# Mutations in a minibinder against Gene 49 protein

Target, Gene 49 protein: MSFIKLTMRCSIYQPPSTSAIESTRSAYEPLYVNSDNIETLFDAGFTIVRMASGERFDVIEKPEAILALINPCVQKVSHEETNV

Starting minibinder: GPSPNWRGFSIDPARKRAILELSEENVRSYVRALGLDADRSVAILRAAGLPHHPLIVFSPDGSSEAEWRALALRALVFFLRELARRLARRRAQ

Here is the predicted structure of the unmutated complex.
Amino acid sequence: MSFIKLTMRCSIYQPPSTSAIESTRSAYEPLYVNSDNIETLFDAGFTIVRMASGERFDVIEKPEAILALINPCVQKVSHEETNV
Amino acid sequence: GPSPNWRGFSIDPARKRAILELSEENVRSYVRALGLDADRSVAILRAAGLPHHPLIVFSPDGSSEAEWRALALRALVFFLRELARRLARRRAQ
């Protein structure tokens, strides 16, 4: 079991108060994902991470960066393509 | 009206926040409980490119679960109205 840390896109609601106007804003929150439960990765501008449970998350990390977090050897294989 | 399915709602009192997951199924459940048009609400999320989106709500200390739920539904209604307003501006261009 291997948890990886991703950066999830979300929205934050600010209720009205004496010091703040009612609003929403975009935000990015840490998301810790059990990599054994990732089913698909799809780049749609943000990366859609589909879990085996059916849950989906938008994250900023690209699919290849996520694969490198899961499997560090993938990054090493890519560097061997250019034999200098 | 009918009570919402609160499956996509979680409270973290230590961080004084709750999370409302805005999947199409969850949004339909919430807005039906409010007497709002579920198909229109889901269409707004689709047009905004937000097919599965967490909405985070902060609240002061001492909120009950009922108070958290009421605030989360208020947040959802406000968020959908803001998105609809933004989409209407784009179409007017």

All structures and binding effects described here were predicted by computation, and none was measured.

## S63A

The S63A mutation left computed binding about the same, and the starting design remained the template. Neither serine nor alanine at this binder loop position kept any lasting contact with the target.

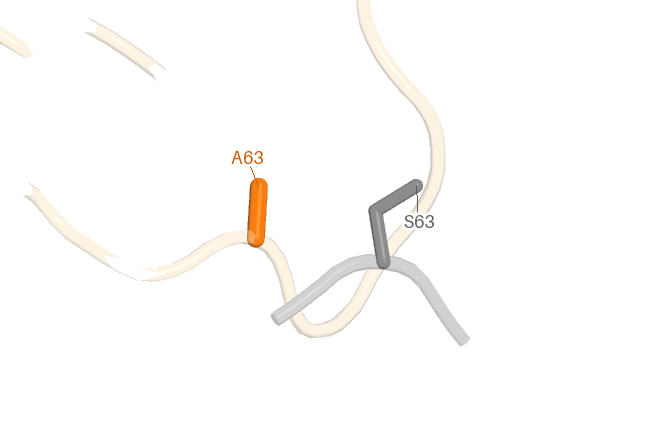
S63A, with the old side chain gray and the new one orange; target residues, blue in close-ups, are too distant to appear here. In every panel, a dashed line is a polar contact in that particular model; the text follows the consensus of the predictions, so the two can differ.

## V57D

With V57D, predicted affinity was far lower, and the mutant was discarded. V57, on binder strand 3, had rested against target Y13, whereas the mutant could not be placed reliably on the target. Burying a carboxylate beside the aromatic ring was probably costly.

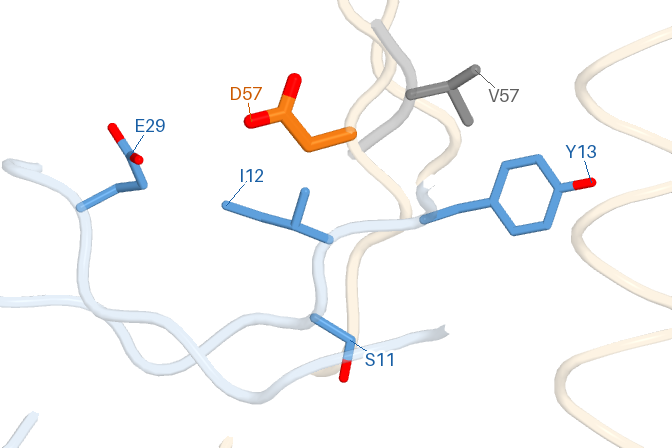
V57D laid onto the template's pose, with target S11, I12, Y13 and E29.

## A75L

A75L brought a large predicted loss and was dropped. The alanine, on binder helix 3, had packed against target Y13, and leucine yielded no dependable model of the complex. The space may have admitted little more than a methyl group.

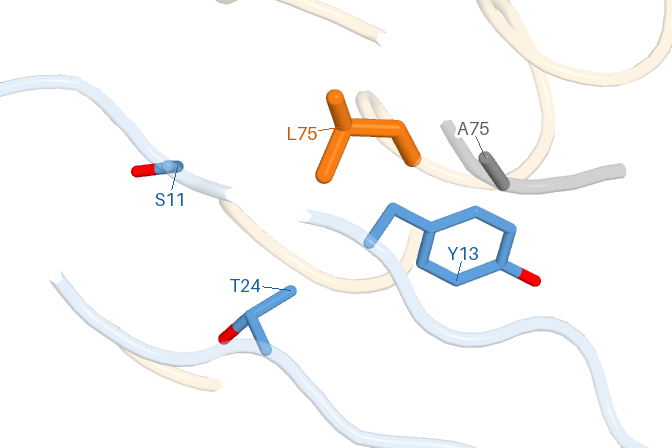
A75L with target S11, Y13 and T24.

## R74I

Computed binding went down steeply with R74I, so arginine stayed. From helix 3, it had hydrogen-bonded to target Y13, lain against target P16 and formed a salt bridge with target E22. Isoleucine offered neither charge nor a side-chain hydrogen-bond donor, which may explain why no convincing bound arrangement emerged.

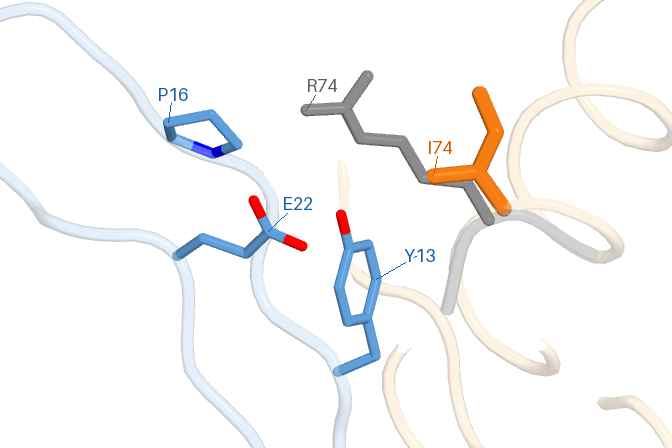
R74I with target Y13, P16 and E22.

## H52Y

The H52Y mutant had much the same predicted affinity as the template and was not adopted. Histidine in this binder loop had touched target R56, while tyrosine met target E55 and F57 instead, apparently an even exchange.

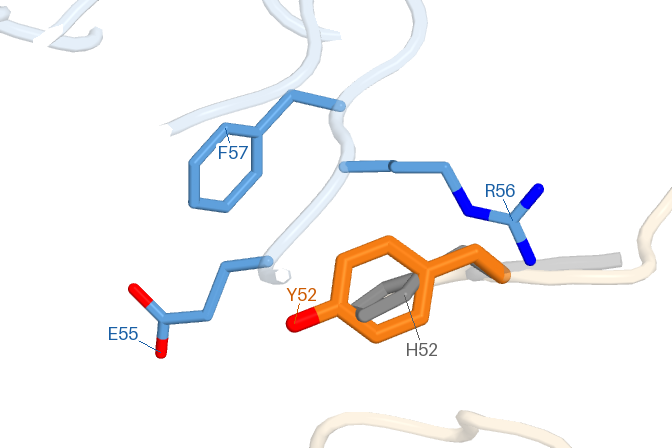
H52Y with target E55, R56 and F57.

## F58L

F58L produced a predicted gain, and this mutant became the template. Leucine preserved the packing of phenylalanine against target I12 and added a main-chain hydrogen bond with target Y13. Because that bond joined backbone atoms, the smaller side chain probably helped indirectly, by letting binder strand 3 settle closer to the target strand.

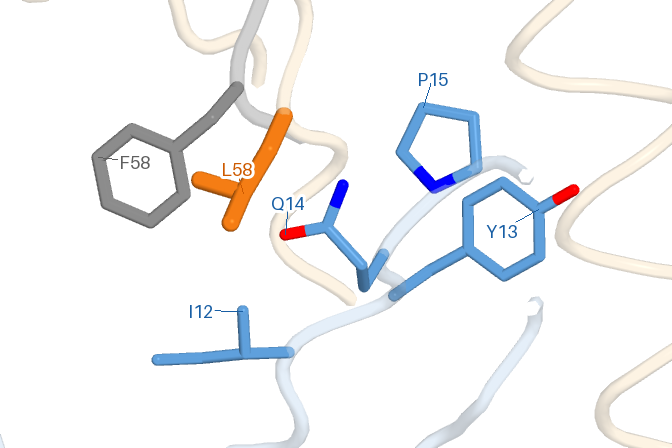
F58L with target I12, Y13, Q14 and P15.

## I56V and F79I

Together, I56V and F79I sent computed binding sharply down, and neither was kept. On strand 3, valine retained the backbone bonds to target S11 and Y13 and the packing on target C10 and I12, but no longer reached target E29. On helix 3, F79 had covered target S11 and T24, whereas isoleucine only grazed that serine.

Binder H52 also lost contact with target R56, and binder H53 lost its hydrogen bonds to target S11. Thinner packing may have loosened the wider interface, although the effects of the two mutations could not be separated.

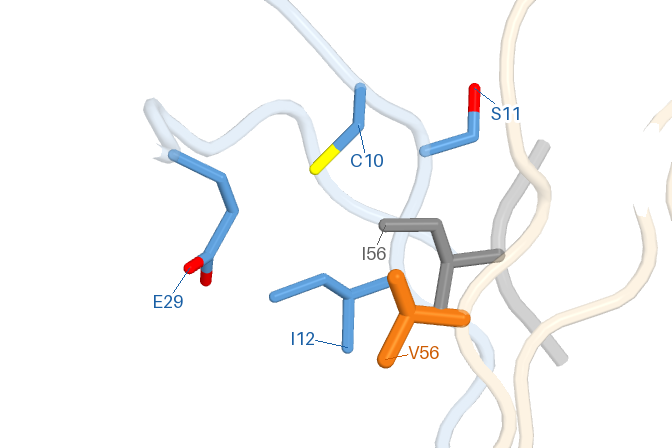
I56V with target C10, S11, I12 and E29.

## P54R

Predicted affinity was higher with P54R, which joined F58L in the template. Proline on strand 3 had contacted target M8 and C10. Arginine kept the backbone bond to target S11, lay against target M8 and F57, formed a salt bridge with target E55 and hydrogen-bonded to the backbone of target R56. Its length plausibly recruited a patch that proline could not reach.

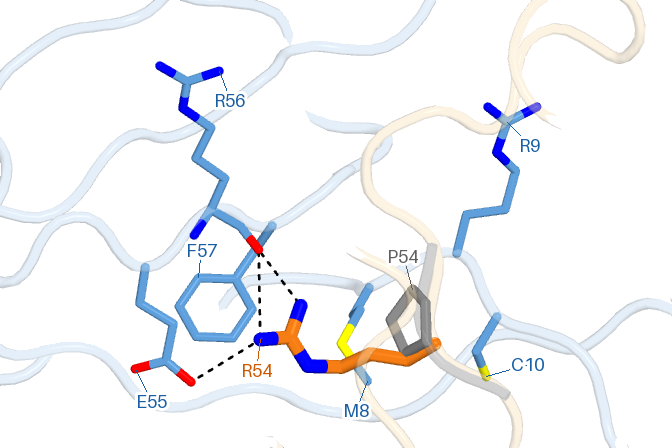
P54R with target M8, R9, C10, E55, R56 and F57.

## P51R and R54Y

When P51R was combined with R54Y, computed binding went up, and both entered the template. Binder loop position 51 made no persistent target contact before or after. Tyrosine at 54 gave up the salt bridge but kept the packing on target M8 and F57 and the bonds to the backbone of target S11 and R56.

A close approach between like charges, binder E21 and target E55, also disappeared. Aromatic packing and reduced repulsion may both have contributed, but neither mutation was tested alone.

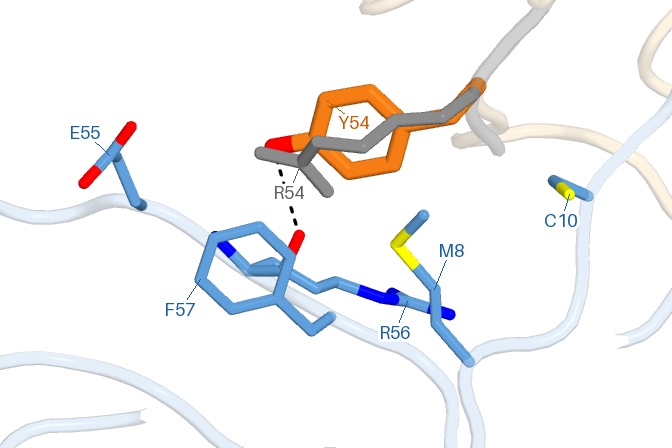
R54Y with target M8, C10, E55, R56 and F57.

## H52Q and Y54V

The mutant carrying H52Q and Y54V showed a predicted loss and was set aside. Glutamine touched target R56 as histidine had. Valine kept the backbone bond to target S11 but, like the original proline, packed only on target M8 and C10, losing target F57 and the bond to target R56. Binder E21 again approached target E55. These changes suggested that reach at position 54 mattered, without excluding a cost from H52Q.

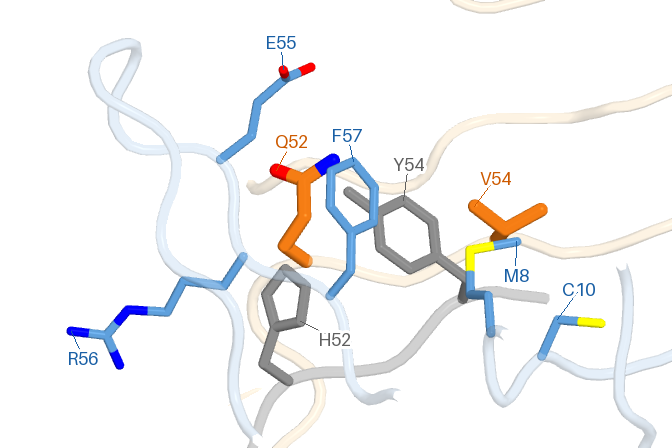
Y54V and H52Q with target M8, C10, E55, R56 and F57.

## S10R

S10R made no appreciable difference to predicted affinity, and the template stood. Serine on binder strand 1 had no stable target contact, while arginine formed a salt bridge with target E55. The cost of desolvating and ordering the charged side chains may have offset their attraction.

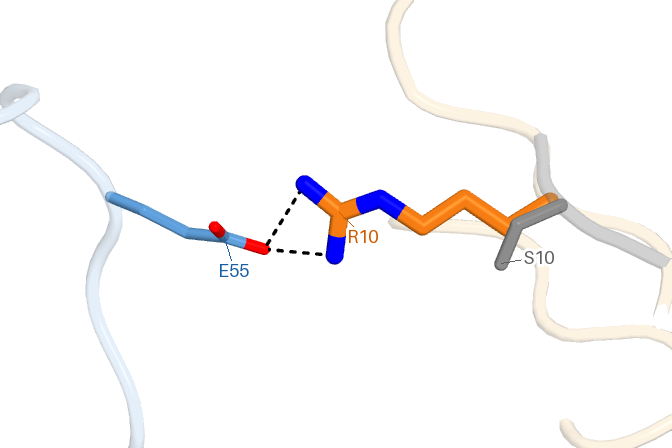
S10R with target E55.

## H52F

Computed binding went down with H52F, so histidine was retained. Both rings leaned on target R56 from the binder loop, and the contacts did not explain the difference.

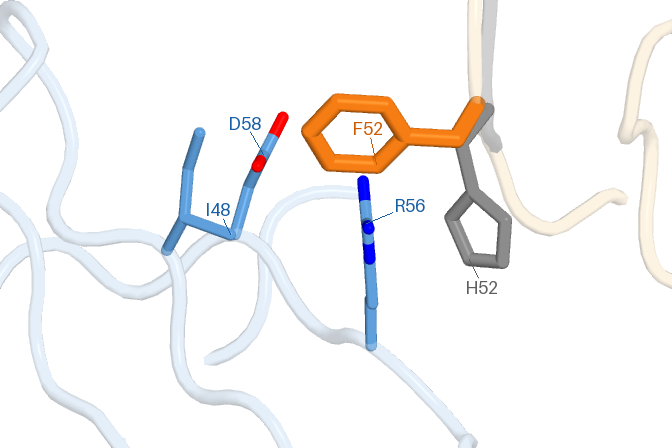
H52F with target I48, R56 and D58.

## H52E

H52E lowered predicted affinity and was not carried forward. Where histidine had packed against target R56, glutamate only brushed target R56 and D58. Repulsion from the aspartate may have undercut any attraction to the arginine.

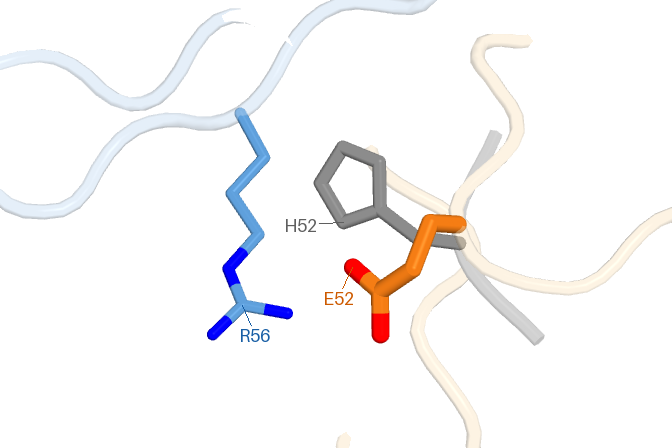
H52E with target R56.

## F78I

A predicted loss followed F78I, leaving the template unchanged. Phenylalanine on helix 3 had spanned target Y13, E22, S23 and T24, of which isoleucine held only E22 and S23. Binder R74 also lost its hydrogen bond to target Y13 and its contact with target P16, suggesting that the ring had helped organize its surroundings. A new bond from binder H52 to the backbone of target R56, and packing of binder E82 on target T24, did not compensate.

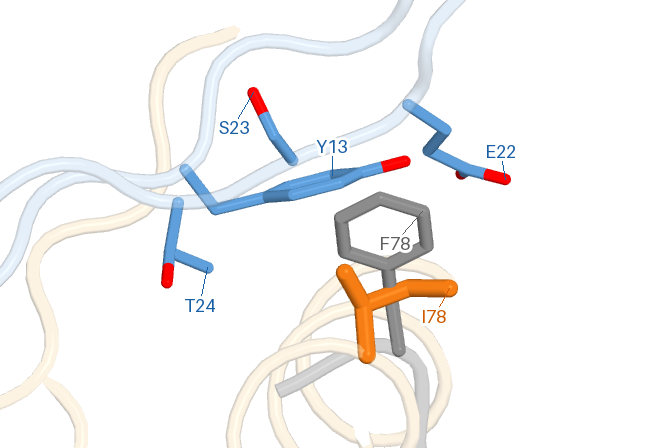
F78I with target Y13, E22, S23 and T24.

## L58Y

For L58Y, predicted affinity was lower, and leucine stayed. Tyrosine still touched target I12 but lacked the backbone bond to target Y13, as phenylalanine had. Binder I56 lost contact with target I12, while binder V57 gained contact with target Y13. An aromatic ring here seemed to disturb the fit of strand 3.

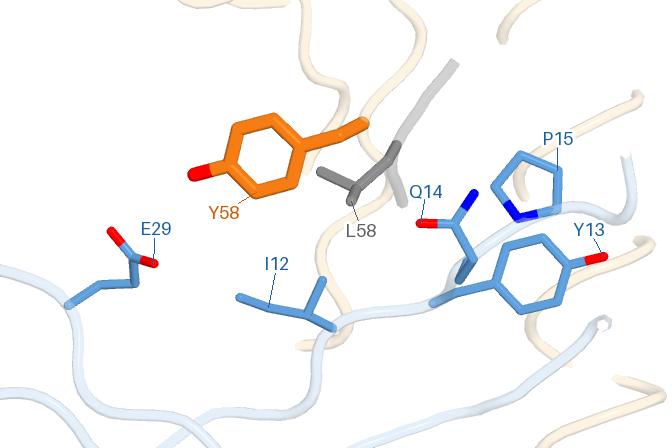
L58Y with target I12, Y13, Q14, P15 and E29.

## L58P

L58P took computed binding down and was rejected. Proline packed on target Y13 instead of I12, and the backbone bond to target Y13 vanished. With a constrained backbone and no amide hydrogen, proline was probably ill suited to this strand pairing.

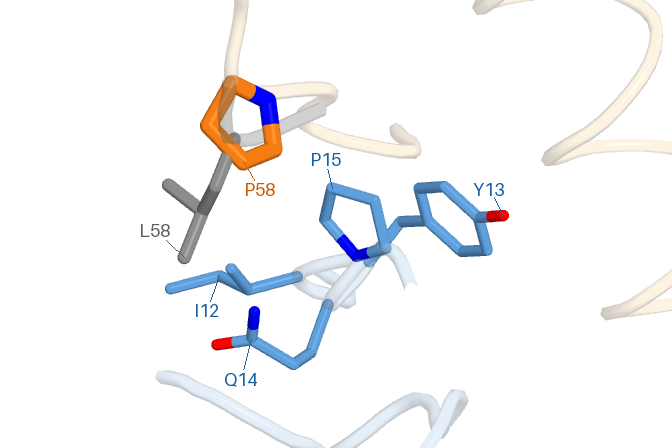
L58P with target I12, Y13, Q14 and P15.

## A75R

The A75R mutant had far lower predicted affinity and did not replace the template. Alanine had fitted against target Y13, but with arginine the binder's placement became uncertain. Since leucine had behaved similarly despite its different chemistry, bulk was the likely shared problem.

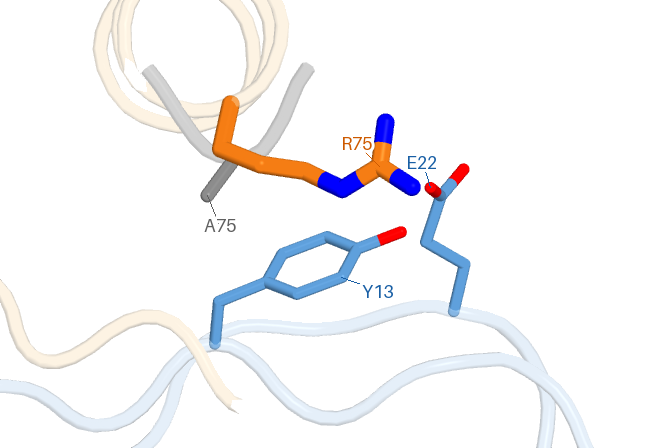
A75R with target Y13 and E22.

## L55W

L55W caused a large predicted loss and was discarded. Leucine on strand 3 had sat against target S11, whereas tryptophan reached target Y13 and T24. Binder H53 lost its bond to the backbone of target S11, and binder L58 lost both its packing on target I12 and its backbone bond to target Y13. The large indole may have wedged the paired strands apart.

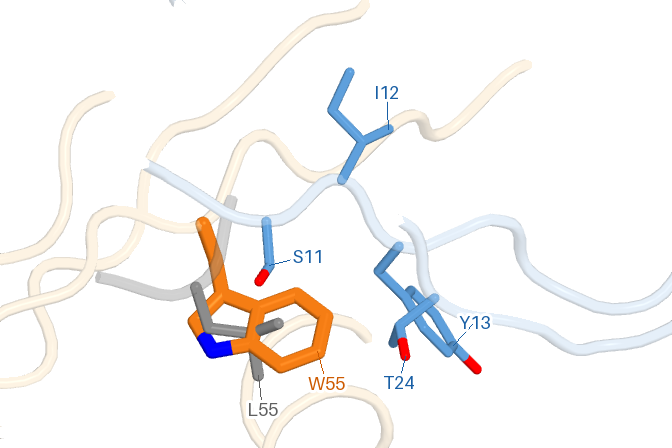
L55W with target S11, I12, Y13 and T24.

## F78S

With F78S, computed binding went down, and phenylalanine was kept. Serine touched target Y13 but gave up target E22, S23 and T24, presumably because it was too small to cover the same surface.

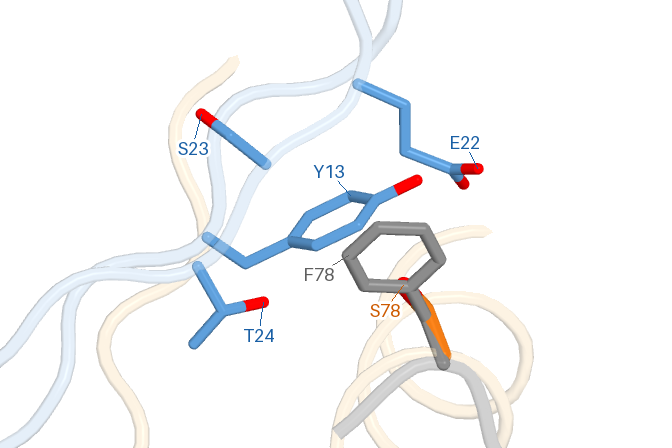
F78S with target Y13, E22, S23 and T24.

## The final design: P51R, P54Y and F58L

The best design carried P51R, P54Y and F58L relative to the start. Its predicted affinity was far higher than that of the starting design, and its interface was modelled with confidence.

Final sequence: GPSPNWRGFSIDPARKRAILELSEENVRSYVRALGLDADRSVAILRAAGLRHHYLIVLSPDGSSEAEWRALALRALVFFLRELARRLARRRAQ

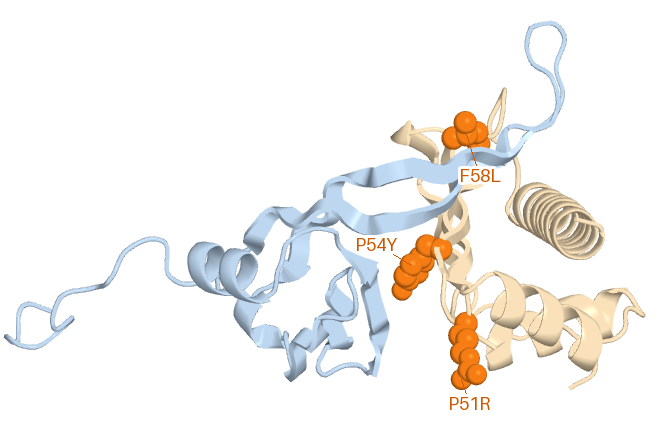
The whole final complex, with the target pale blue, the binder pale orange and the side chains changed from the start as orange spheres.

## What the predictions favored

The predictions favored a binder strand paired with the backbone of target S11 and Y13 through binder positions 54, 56 and 58. Position 54 did best with a side chain long enough to reach target F57 and the backbone of target R56: arginine, or tyrosine in the company of binder R51. At position 58, leucine was preferred to aromatic rings or proline. Binder H53 and L55 engaged target S11, binder I56 packed on target C10 and I12, and binder R17, which was never varied, paired with target E29.

On the binder's helix 3, the favored residues were arginine at 74 for target Y13 and E22, a small alanine at 75 against target Y13, and a broad phenylalanine ring at 78. Binder F79 covered target S11 and T24.

The changes to avoid, judged by the largest predicted losses, were added bulk at binder positions 55 or 75, aspartate at 57, isoleucine in place of R74, and trimming 56 and 79 together. At the binder's periphery, no replacement tried for H52 raised computed binding, nor did an extra salt bridge from position 10.